How does a binder grip a surface where acidic side chains, which are costly to pull out of water, lie beside greasy phenylalanines and a methionine? That was the problem posed by this largely helical site on the molecular chaperone Hsp90 from an Oscillospiraceae bacterium.

The target, possibly a single domain of the protein, was: MTAEKKNELVQAVLDAPSACPEFKECAKAYLEANEADKAEKAKILIAEAKEDISPIDGTIEFFASDMGKSFFGEEIAAQKLAHAKEIKAQGALYCDCPGCTAAKALIDNEEEFLA

The starting nanobody was: QVQLQESGGGLVQAGGSLRLSCAASGSTSRIKAMGWYRQAPGKEREFVAGIYSYGRILYADSVKGRFTISRDNAKNTVYLQMNSLKPEDTAVYYCAVAVRRGHPYGLTVPSGVDYWGQGTQVTVSS

Predicted starting complex, target first:
Amino acid sequence: MTAEKKNELVQAVLDAPSACPEFKECAKAYLEANEADKAEKAKILIAEAKEDISPIDGTIEFFASDMGKSFFGEEIAAQKLAHAKEIKAQGALYCDCPGCTAAKALIDNEEEFLA
Amino acid sequence: QVQLQESGGGLVQAGGSLRLSCAASGSTSRIKAMGWYRQAPGKEREFVAGIYSYGRILYADSVKGRFTISRDNAKNTVYLQMNSLKPEDTAVYYCAVAVRRGHPYGLTVPSGVDYWGQGTQVTVSS
């Protein structure tokens, strides 16, 4: 994996509105690190991605909950619930929001990203 | 391993106040969120309030304006100040901790909770 491709994967974290501040801090630390430190920052970023990615059943549970309805309104929560159930039926293991998509891209390419 | 110690439950008259505390010990550096759930007899355990390491605070609609969650980071302790208590607030209150959140809202559903306290009884008499 080229350095340019690695930076694209990491930039997707920073660009994701749904990525939490800790995940974004790890991504920023990687991009700002000098060459000697990038390998360690990459390991830290992968570990954070694994902690932050949402399993699809947790996503379904949230959008079905009173909190999901309160946060997004009943109509939007119902739409997001239906979408989460649809992608689960298609085999998705994780939420497909921008933050989880960026986390999954890092996790799925872990070996090449750390190489 | 995270260990949770709850305190502050009890019996109180309607309109009164209580303050719950939950101290976390053990592997606390990875705690992403702390909060409270409650379970009334015959009901499902429900989210009450949560506070995240990055400062976001969430409340269930049923307690907004009456309950206040706060955190003492030096003690890894979360507090729930419960004012204007109603008989409907009667429940066992559980401390909840997430070290994985899975999503910004992960503490708000039971599958997002990694560690539970033993619970403390709150009883609000009329």

Every structure and every shift in binding here came from a computer prediction, and none from an experiment. Numbering runs sequentially along each chain, with no antibody scheme. The changed residues were always the nanobody's, and the partners they touched were the target's. Each mutant was built on the running best, initially the starting design, and compared with it.

We begin in CDR3 with Thr108→Val, where threonine rested against Phe62 and Met67. The modelled interaction was essentially unchanged, and threonine stayed. Valine, similar in shape, kept the same partners, suggesting that the hydroxyl mattered little.

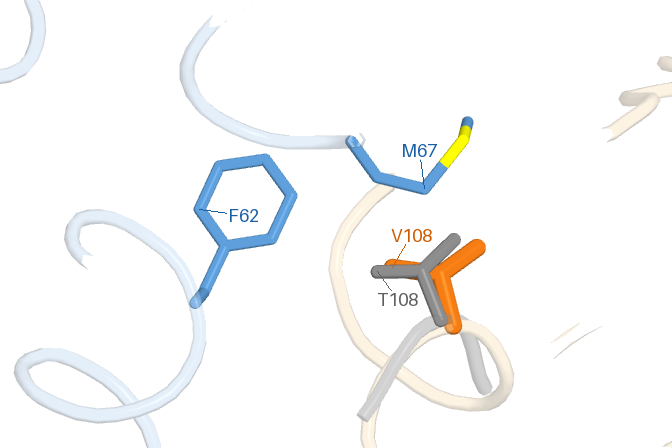
Thr108→Val is shown with the old side chain in gray, the new one in orange, and target Phe62 and Met67 in blue. These views use one predicted model apiece and draw its polar contacts as dashes; the description keeps to bonds found in a majority of the models.

Gly102→Tyr + Tyr105→Trp + Val109→Ser also lay in CDR3. Glycine had skimmed the stretch from Glu51 to Ser54, tyrosine had leaned on Phe62 and Phe72, and valine on Glu61 and Phe62. The mutant underperformed badly in silico and was dropped. It could not be placed reliably on the target, so no single change could be blamed.

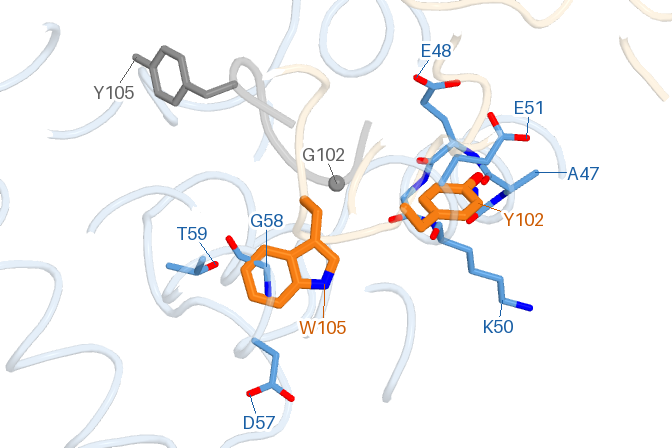
Tyr105→Trp and Gly102→Tyr are laid onto the earlier design's pose, with target Ile46 to Glu51 and Asp57 to Thr59.

Pro110→Arg replaced a CDR3 proline that grazed Glu61. The modelled interaction held level, and proline remained. Arginine made a backbone hydrogen bond to Glu61, but no salt bridge appeared, so its charge seemingly went unused.

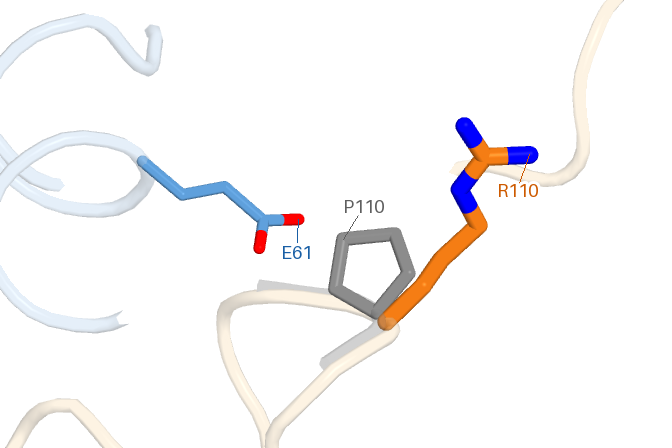
Pro110→Arg appears beside target Glu61.

Next came Arg101→Ser + Pro104→Gln + Val109→Ile, in the same loop. Arginine had touched Cys20 and formed salt bridges with Glu22 and Asp52, proline had brushed Ser18, and valine had met Glu61 and Phe62. This mutant outperformed the start in silico and became the running best. Ser101 had no steady partner and Gln104 only grazed Phe71, while Ile109 added Gly58 to valine's contacts. Fuller hydrophobic packing may have outweighed the lost salt bridges, although the changes were not separated.

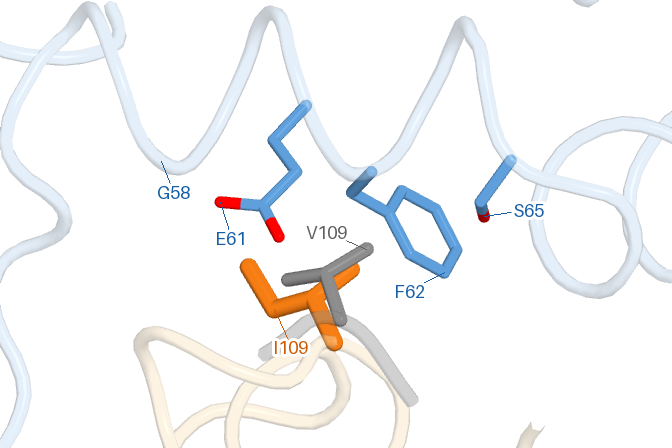
Val109→Ile is drawn with target Gly58, Glu61, Phe62 and Ser65.

Leu58→Gln + Tyr59→Arg + Gly102→Ser reached into CDR2, where leucine lay against Phe71 and tyrosine brushed Met67. In CDR3, the glycine lightly touched Cys20 and Asp52. The modelled interaction got weaker, and the running best stood. No dependable pose emerged, so a cost from putting polar glutamine beside an aromatic ring was only a guess.

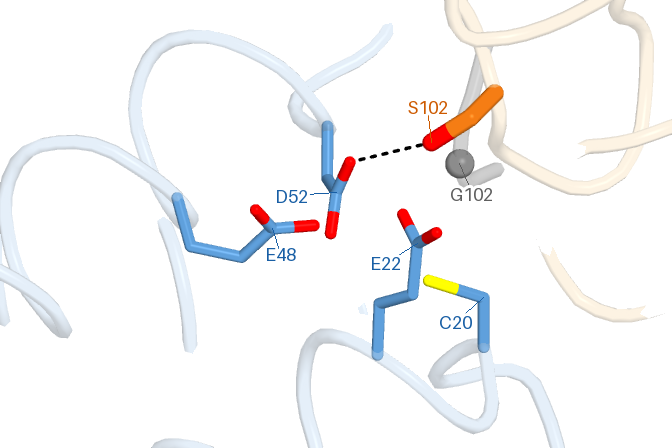
Gly102→Ser is seen with target Cys20, Glu22, Glu48 and Asp52.

Gly102→Tyr then came alone, replacing that glycine at the edge of Cys20 and Asp52. The modelled interaction got stronger, and the change was carried forward. Tyrosine settled against Ser54 and Pro55, and the nanobody's Ser101 gained a hydrogen bond to Asp52. The side chain probably filled vacant space and steadied the loop. Notice that this same change had been part of a losing combination on a different background.

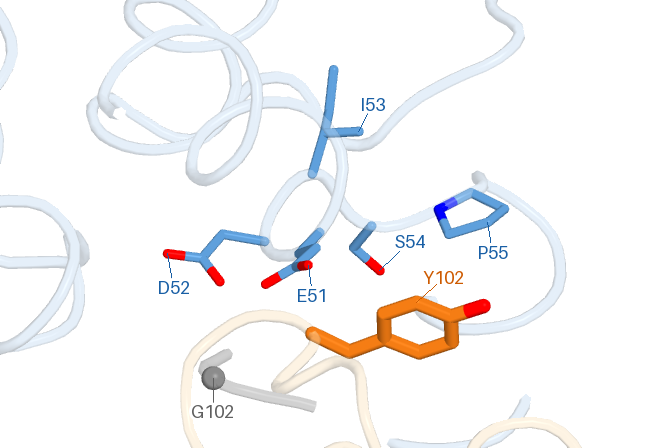
Gly102→Tyr is shown with target Glu51 to Pro55, the old binder laid onto the new pose.

Ser101→Arg + Gln104→Phe + Ile109→Val revisited CDR3. By now serine hydrogen-bonded to Asp52 and the backbone of Glu51, glutamine rested on Cys20, and isoleucine covered Gly58, Glu61 and Phe62. In silico the mutant underperformed by a wide margin and was discarded. Its pose was uncertain, though arginine may no longer have fitted beside the nanobody's new Tyr102.

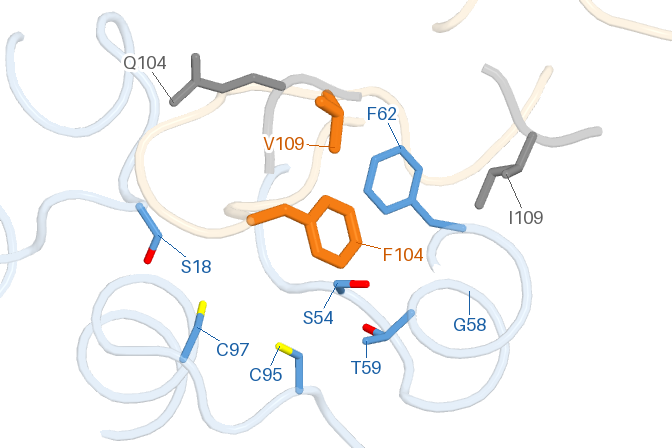
Gln104→Phe and Ile109→Val are laid onto the earlier design's pose, with target residues including Ser18, Gly58, Phe62 and Cys97.

Leu58→Val shortened the CDR2 side chain lying against Phe71. The modelled interaction became far weaker, so leucine stayed. There was no trustworthy pose to inspect, but valine, shorter and branched nearer the backbone, may have lacked the reach or disturbed the local shape.

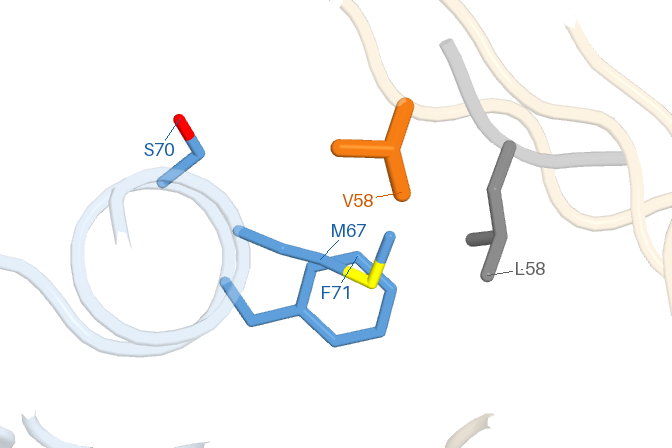
Leu58→Val appears with target Met67, Ser70 and Phe71.

Ser53→Ile + Tyr59→Ser + Ser111→Gly involved a CDR2 serine hydrogen-bonded to Glu22, the tyrosine brushing Met67, and a CDR3 serine hydrogen-bonded to Glu61. It underperformed in silico and was set aside. Ile53 scarcely met Glu22, Ser59 still brushed Met67, and Gly111 made a backbone hydrogen bond to Glu61. The nanobody's Lys32 also lost its salt bridge to Asp52. Depriving carboxylates of polar partners was a plausible cost.

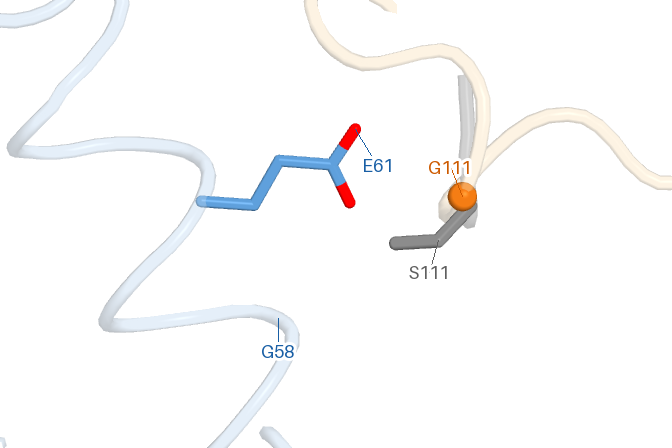
Ser111→Gly is drawn beside target Gly58 and Glu61.

In Tyr54→Trp + Val99→Leu + His103→Ser, the CDR2 tyrosine had rested on Pro21 and Glu22. In CDR3, valine had grazed Glu51, and histidine had sat against Cys95, Cys97 and Cys100. The modelled interaction strengthened, giving a new running best. Trp54 extended its packing to Cys20, while Leu99 remained peripheral. Ser103 traded the cysteines for a backbone-to-backbone hydrogen bond with Asp52, and the nanobody's Gln104 bonded to the backbone of Ser18. The broader ring, a better-seated loop, or both could have helped.

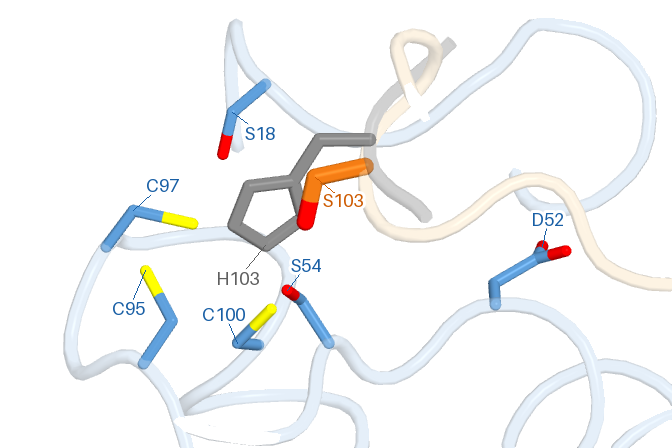
His103→Ser is shown among target Ser18, Asp52, Ser54, Cys95, Cys97 and Cys100.

Arg30→His + Lys32→His + Trp54→Leu brought in CDR1, where arginine paired with Glu51, and lysine with Glu22, Glu48, Glu51 and Asp52. Tryptophan covered Cys20, Pro21 and Glu22. The mutant underperformed severely in silico and went no further. Neither histidine held a steady contact, Leu54 kept only Glu22, and contacts elsewhere in CDR2 and CDR3 fell away. Histidine, mostly neutral, was probably a poor substitute amid so much negative charge.

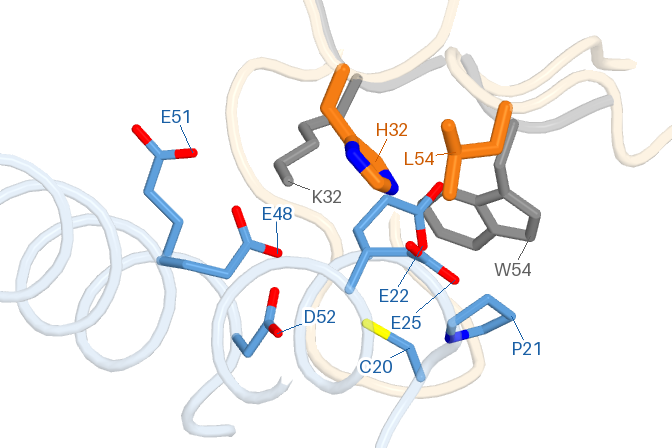
Trp54→Leu and Lys32→His appear with target residues including Cys20, Pro21, Glu22, Glu48, Glu51 and Asp52.

Ile109→Ser changed only the CDR3 residue spanning Gly58, Glu61 and Phe62. The modelled interaction weakened sharply, and isoleucine was retained. Serine touched just Glu61, and the nanobody's Lys32 shifted its packing from Glu51 to Glu22. A small polar group apparently could not cover this helix face.

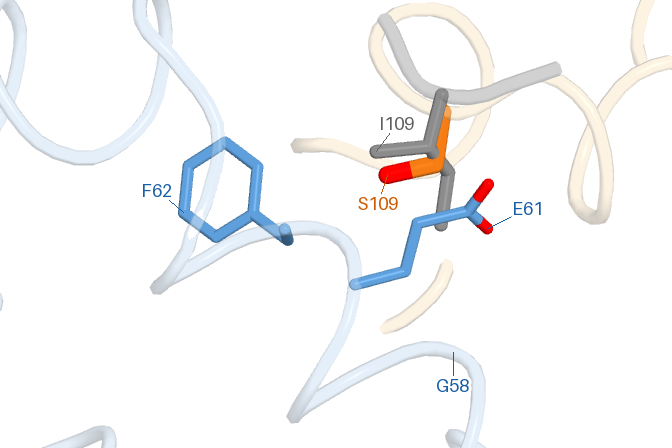
Ile109→Ser is seen against target Gly58, Glu61 and Phe62.

Gln104→Leu + Thr108→Val + Ser111→His stayed within CDR3. Glutamine had touched Cys20 and bonded to the Ser18 backbone, threonine had met Met67, and serine had bonded to Glu61. This mutant greatly underperformed in silico and was not kept. Leu104 retained only Cys20, Val108 touched Phe62 and Met67, and His111 made a backbone hydrogen bond to Glu61. Target Glu51 lost its packing with Lys32 and its backbone bond with Ser101. Since Val108 had earlier been neutral, suspicion fell on the other changes.

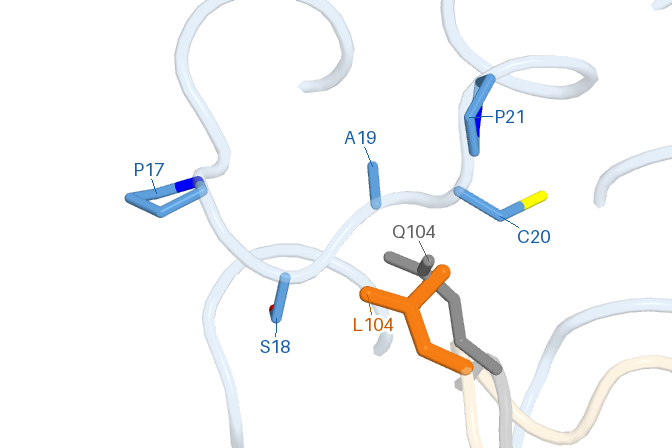
Gln104→Leu is drawn alongside target Pro17 to Pro21.

Ser103→Arg + Tyr105→Phe + Pro110→Asp altered CDR3 residues that, respectively, shared a backbone bond with Asp52, leaned on Phe62 and grazed Glu61. A much weaker modelled interaction left the running best in place. No reliable pose explained it, although crowding at 103 or repulsion between the new aspartate and target Glu61 was conceivable.

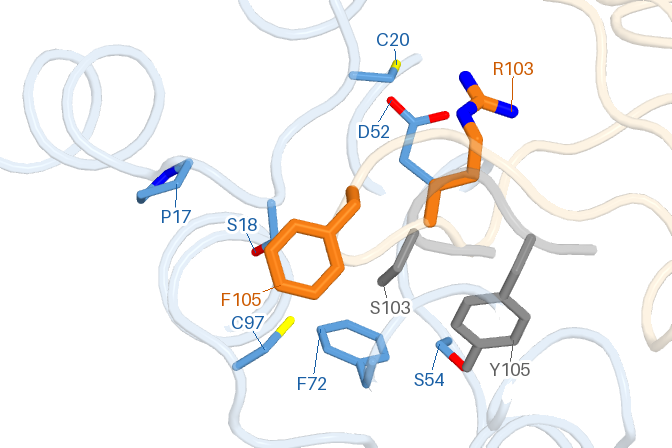
Tyr105→Phe and Ser103→Arg are laid onto the earlier design's pose, with target residues including Ser18, Asp52, Phe72 and Cys97.

Tyr102→Leu exchanged the CDR3 ring lying on Ser54 and Pro55. Performance in silico was about the same, and tyrosine stayed. Leucine kept the Ser54 contact, suggesting that bulk mattered here more than aromaticity.

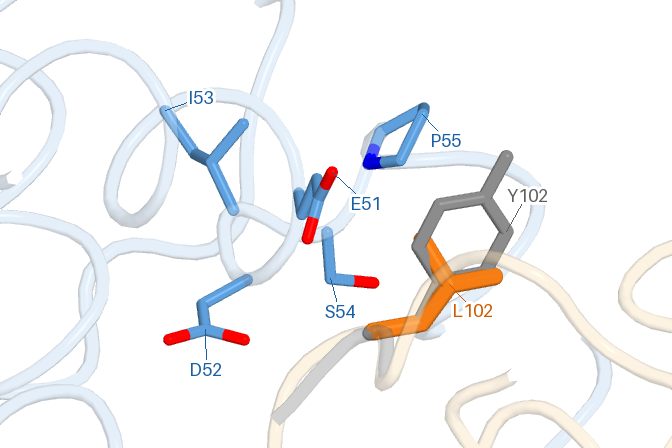
Tyr102→Leu appears with target Glu51 to Pro55.

Arg30→Glu + Ser53→Gln + Tyr105→Phe spanned all three loops, at the salt bridge to Glu51, the hydrogen bond to Glu22 and the packing against Phe62. The mutant underperformed in silico and was dropped. Glu30 had no steady partner and Gln53 hardly reached Glu22. Phe105 met Phe62, Phe71 and Phe72, while the nanobody's Leu58 lost Phe71. Reversing a charge near target Glu51 may have outweighed any aromatic gain.

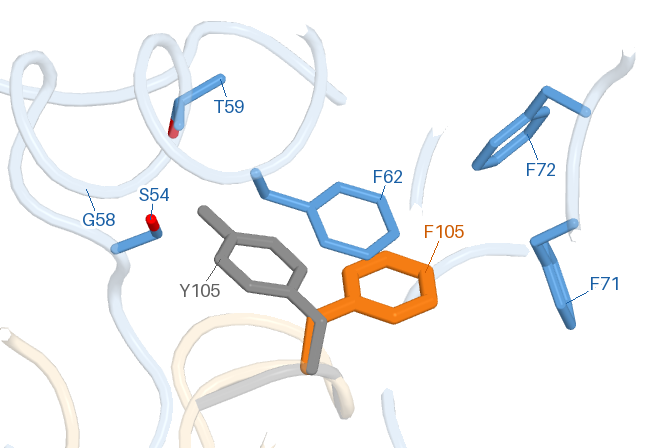
Tyr105→Phe is shown with target residues including Phe62, Phe71 and Phe72.

Ser53→Arg replaced the CDR2 serine hydrogen-bonded to Glu22. It outperformed the running best in silico and took its place. Arginine formed a salt bridge with Glu22, and the nanobody's Tyr105 gained Phe71 and Phe72. Positive charge likely supplied what isoleucine and glutamine had not.

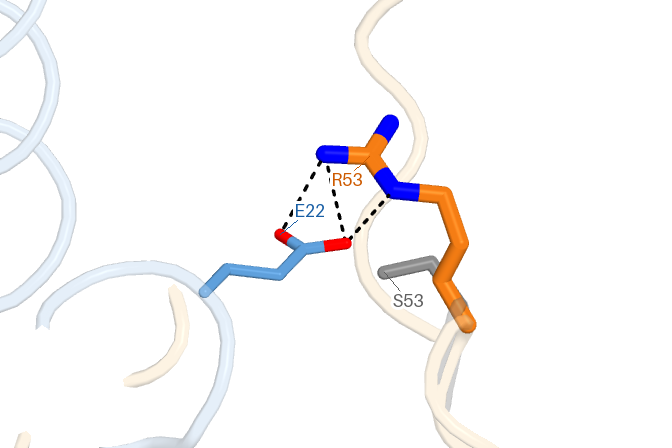
Ser53→Arg is drawn beside target Glu22.

Leu58→Lys changed a CDR2 leucine that by then only brushed Met67. The modelled interaction got weaker, and leucine was kept. Lysine also brushed Met67, but the nanobody's Tyr105 lost Phe71 and Phe72. Leucine may have supported this hydrophobic patch in a way that glutamine, valine and lysine could not.

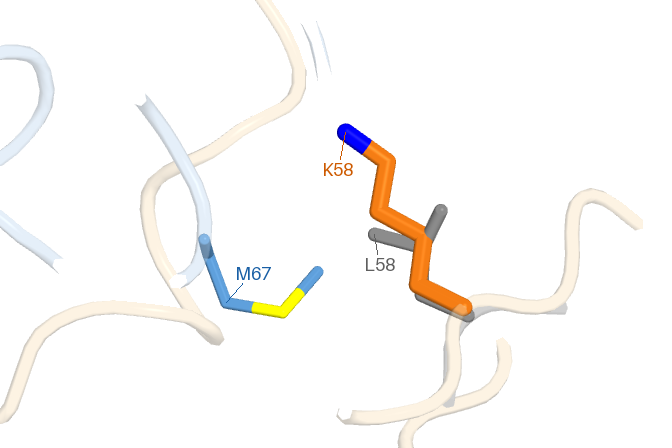
Leu58→Lys appears beside target Met67.

The overall best therefore carried Ser53→Arg + Tyr54→Trp + Val99→Leu + Arg101→Ser + Gly102→Tyr + His103→Ser + Pro104→Gln + Val109→Ile. It far outperformed the start in silico, with a confidently predicted interface.

Its sequence was: QVQLQESGGGLVQAGGSLRLSCAASGSTSRIKAMGWYRQAPGKEREFVAGIYRWGRILYADSVKGRFTISRDNAKNTVYLQMNSLKPEDTAVYYCAVALRSYSQYGLTIPSGVDYWGQGTQVTVSS

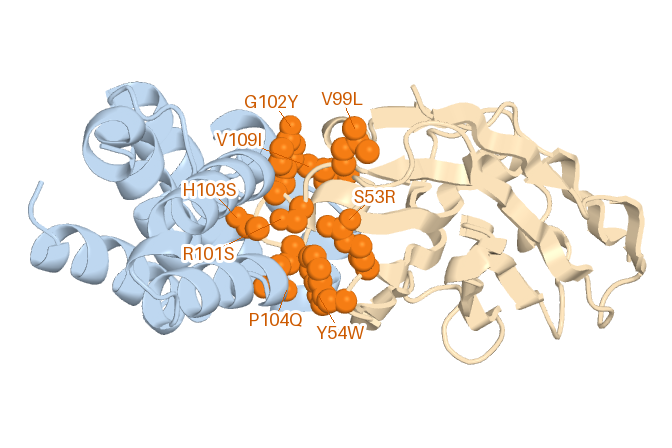
The whole final complex is shown with the target in pale blue, the binder in pale orange, and side chains that differ from the start as orange spheres.

So what did this target want? The predictions favored positive charge at nanobody positions 30, 32 and 53, facing the acidic patch of Glu22, Glu48, Glu51 and Asp52. Around target Phe62, Met67, Phe71 and Phe72, they favored hydrophobic support from Ile109 and Leu58, alongside the ring of Tyr105. Position 102 did well with a bulky side chain against target Ser54. With less certainty, because the changes came in groups, they favored tryptophan at 54, small serines at 101 and 103 whose backbones paired with the target's, and hydrogen-bonding side chains at 104 and 111. They argued against removing or reversing the positive charges of CDR1, shortening Leu58 or making it polar, and putting a small polar residue at 109.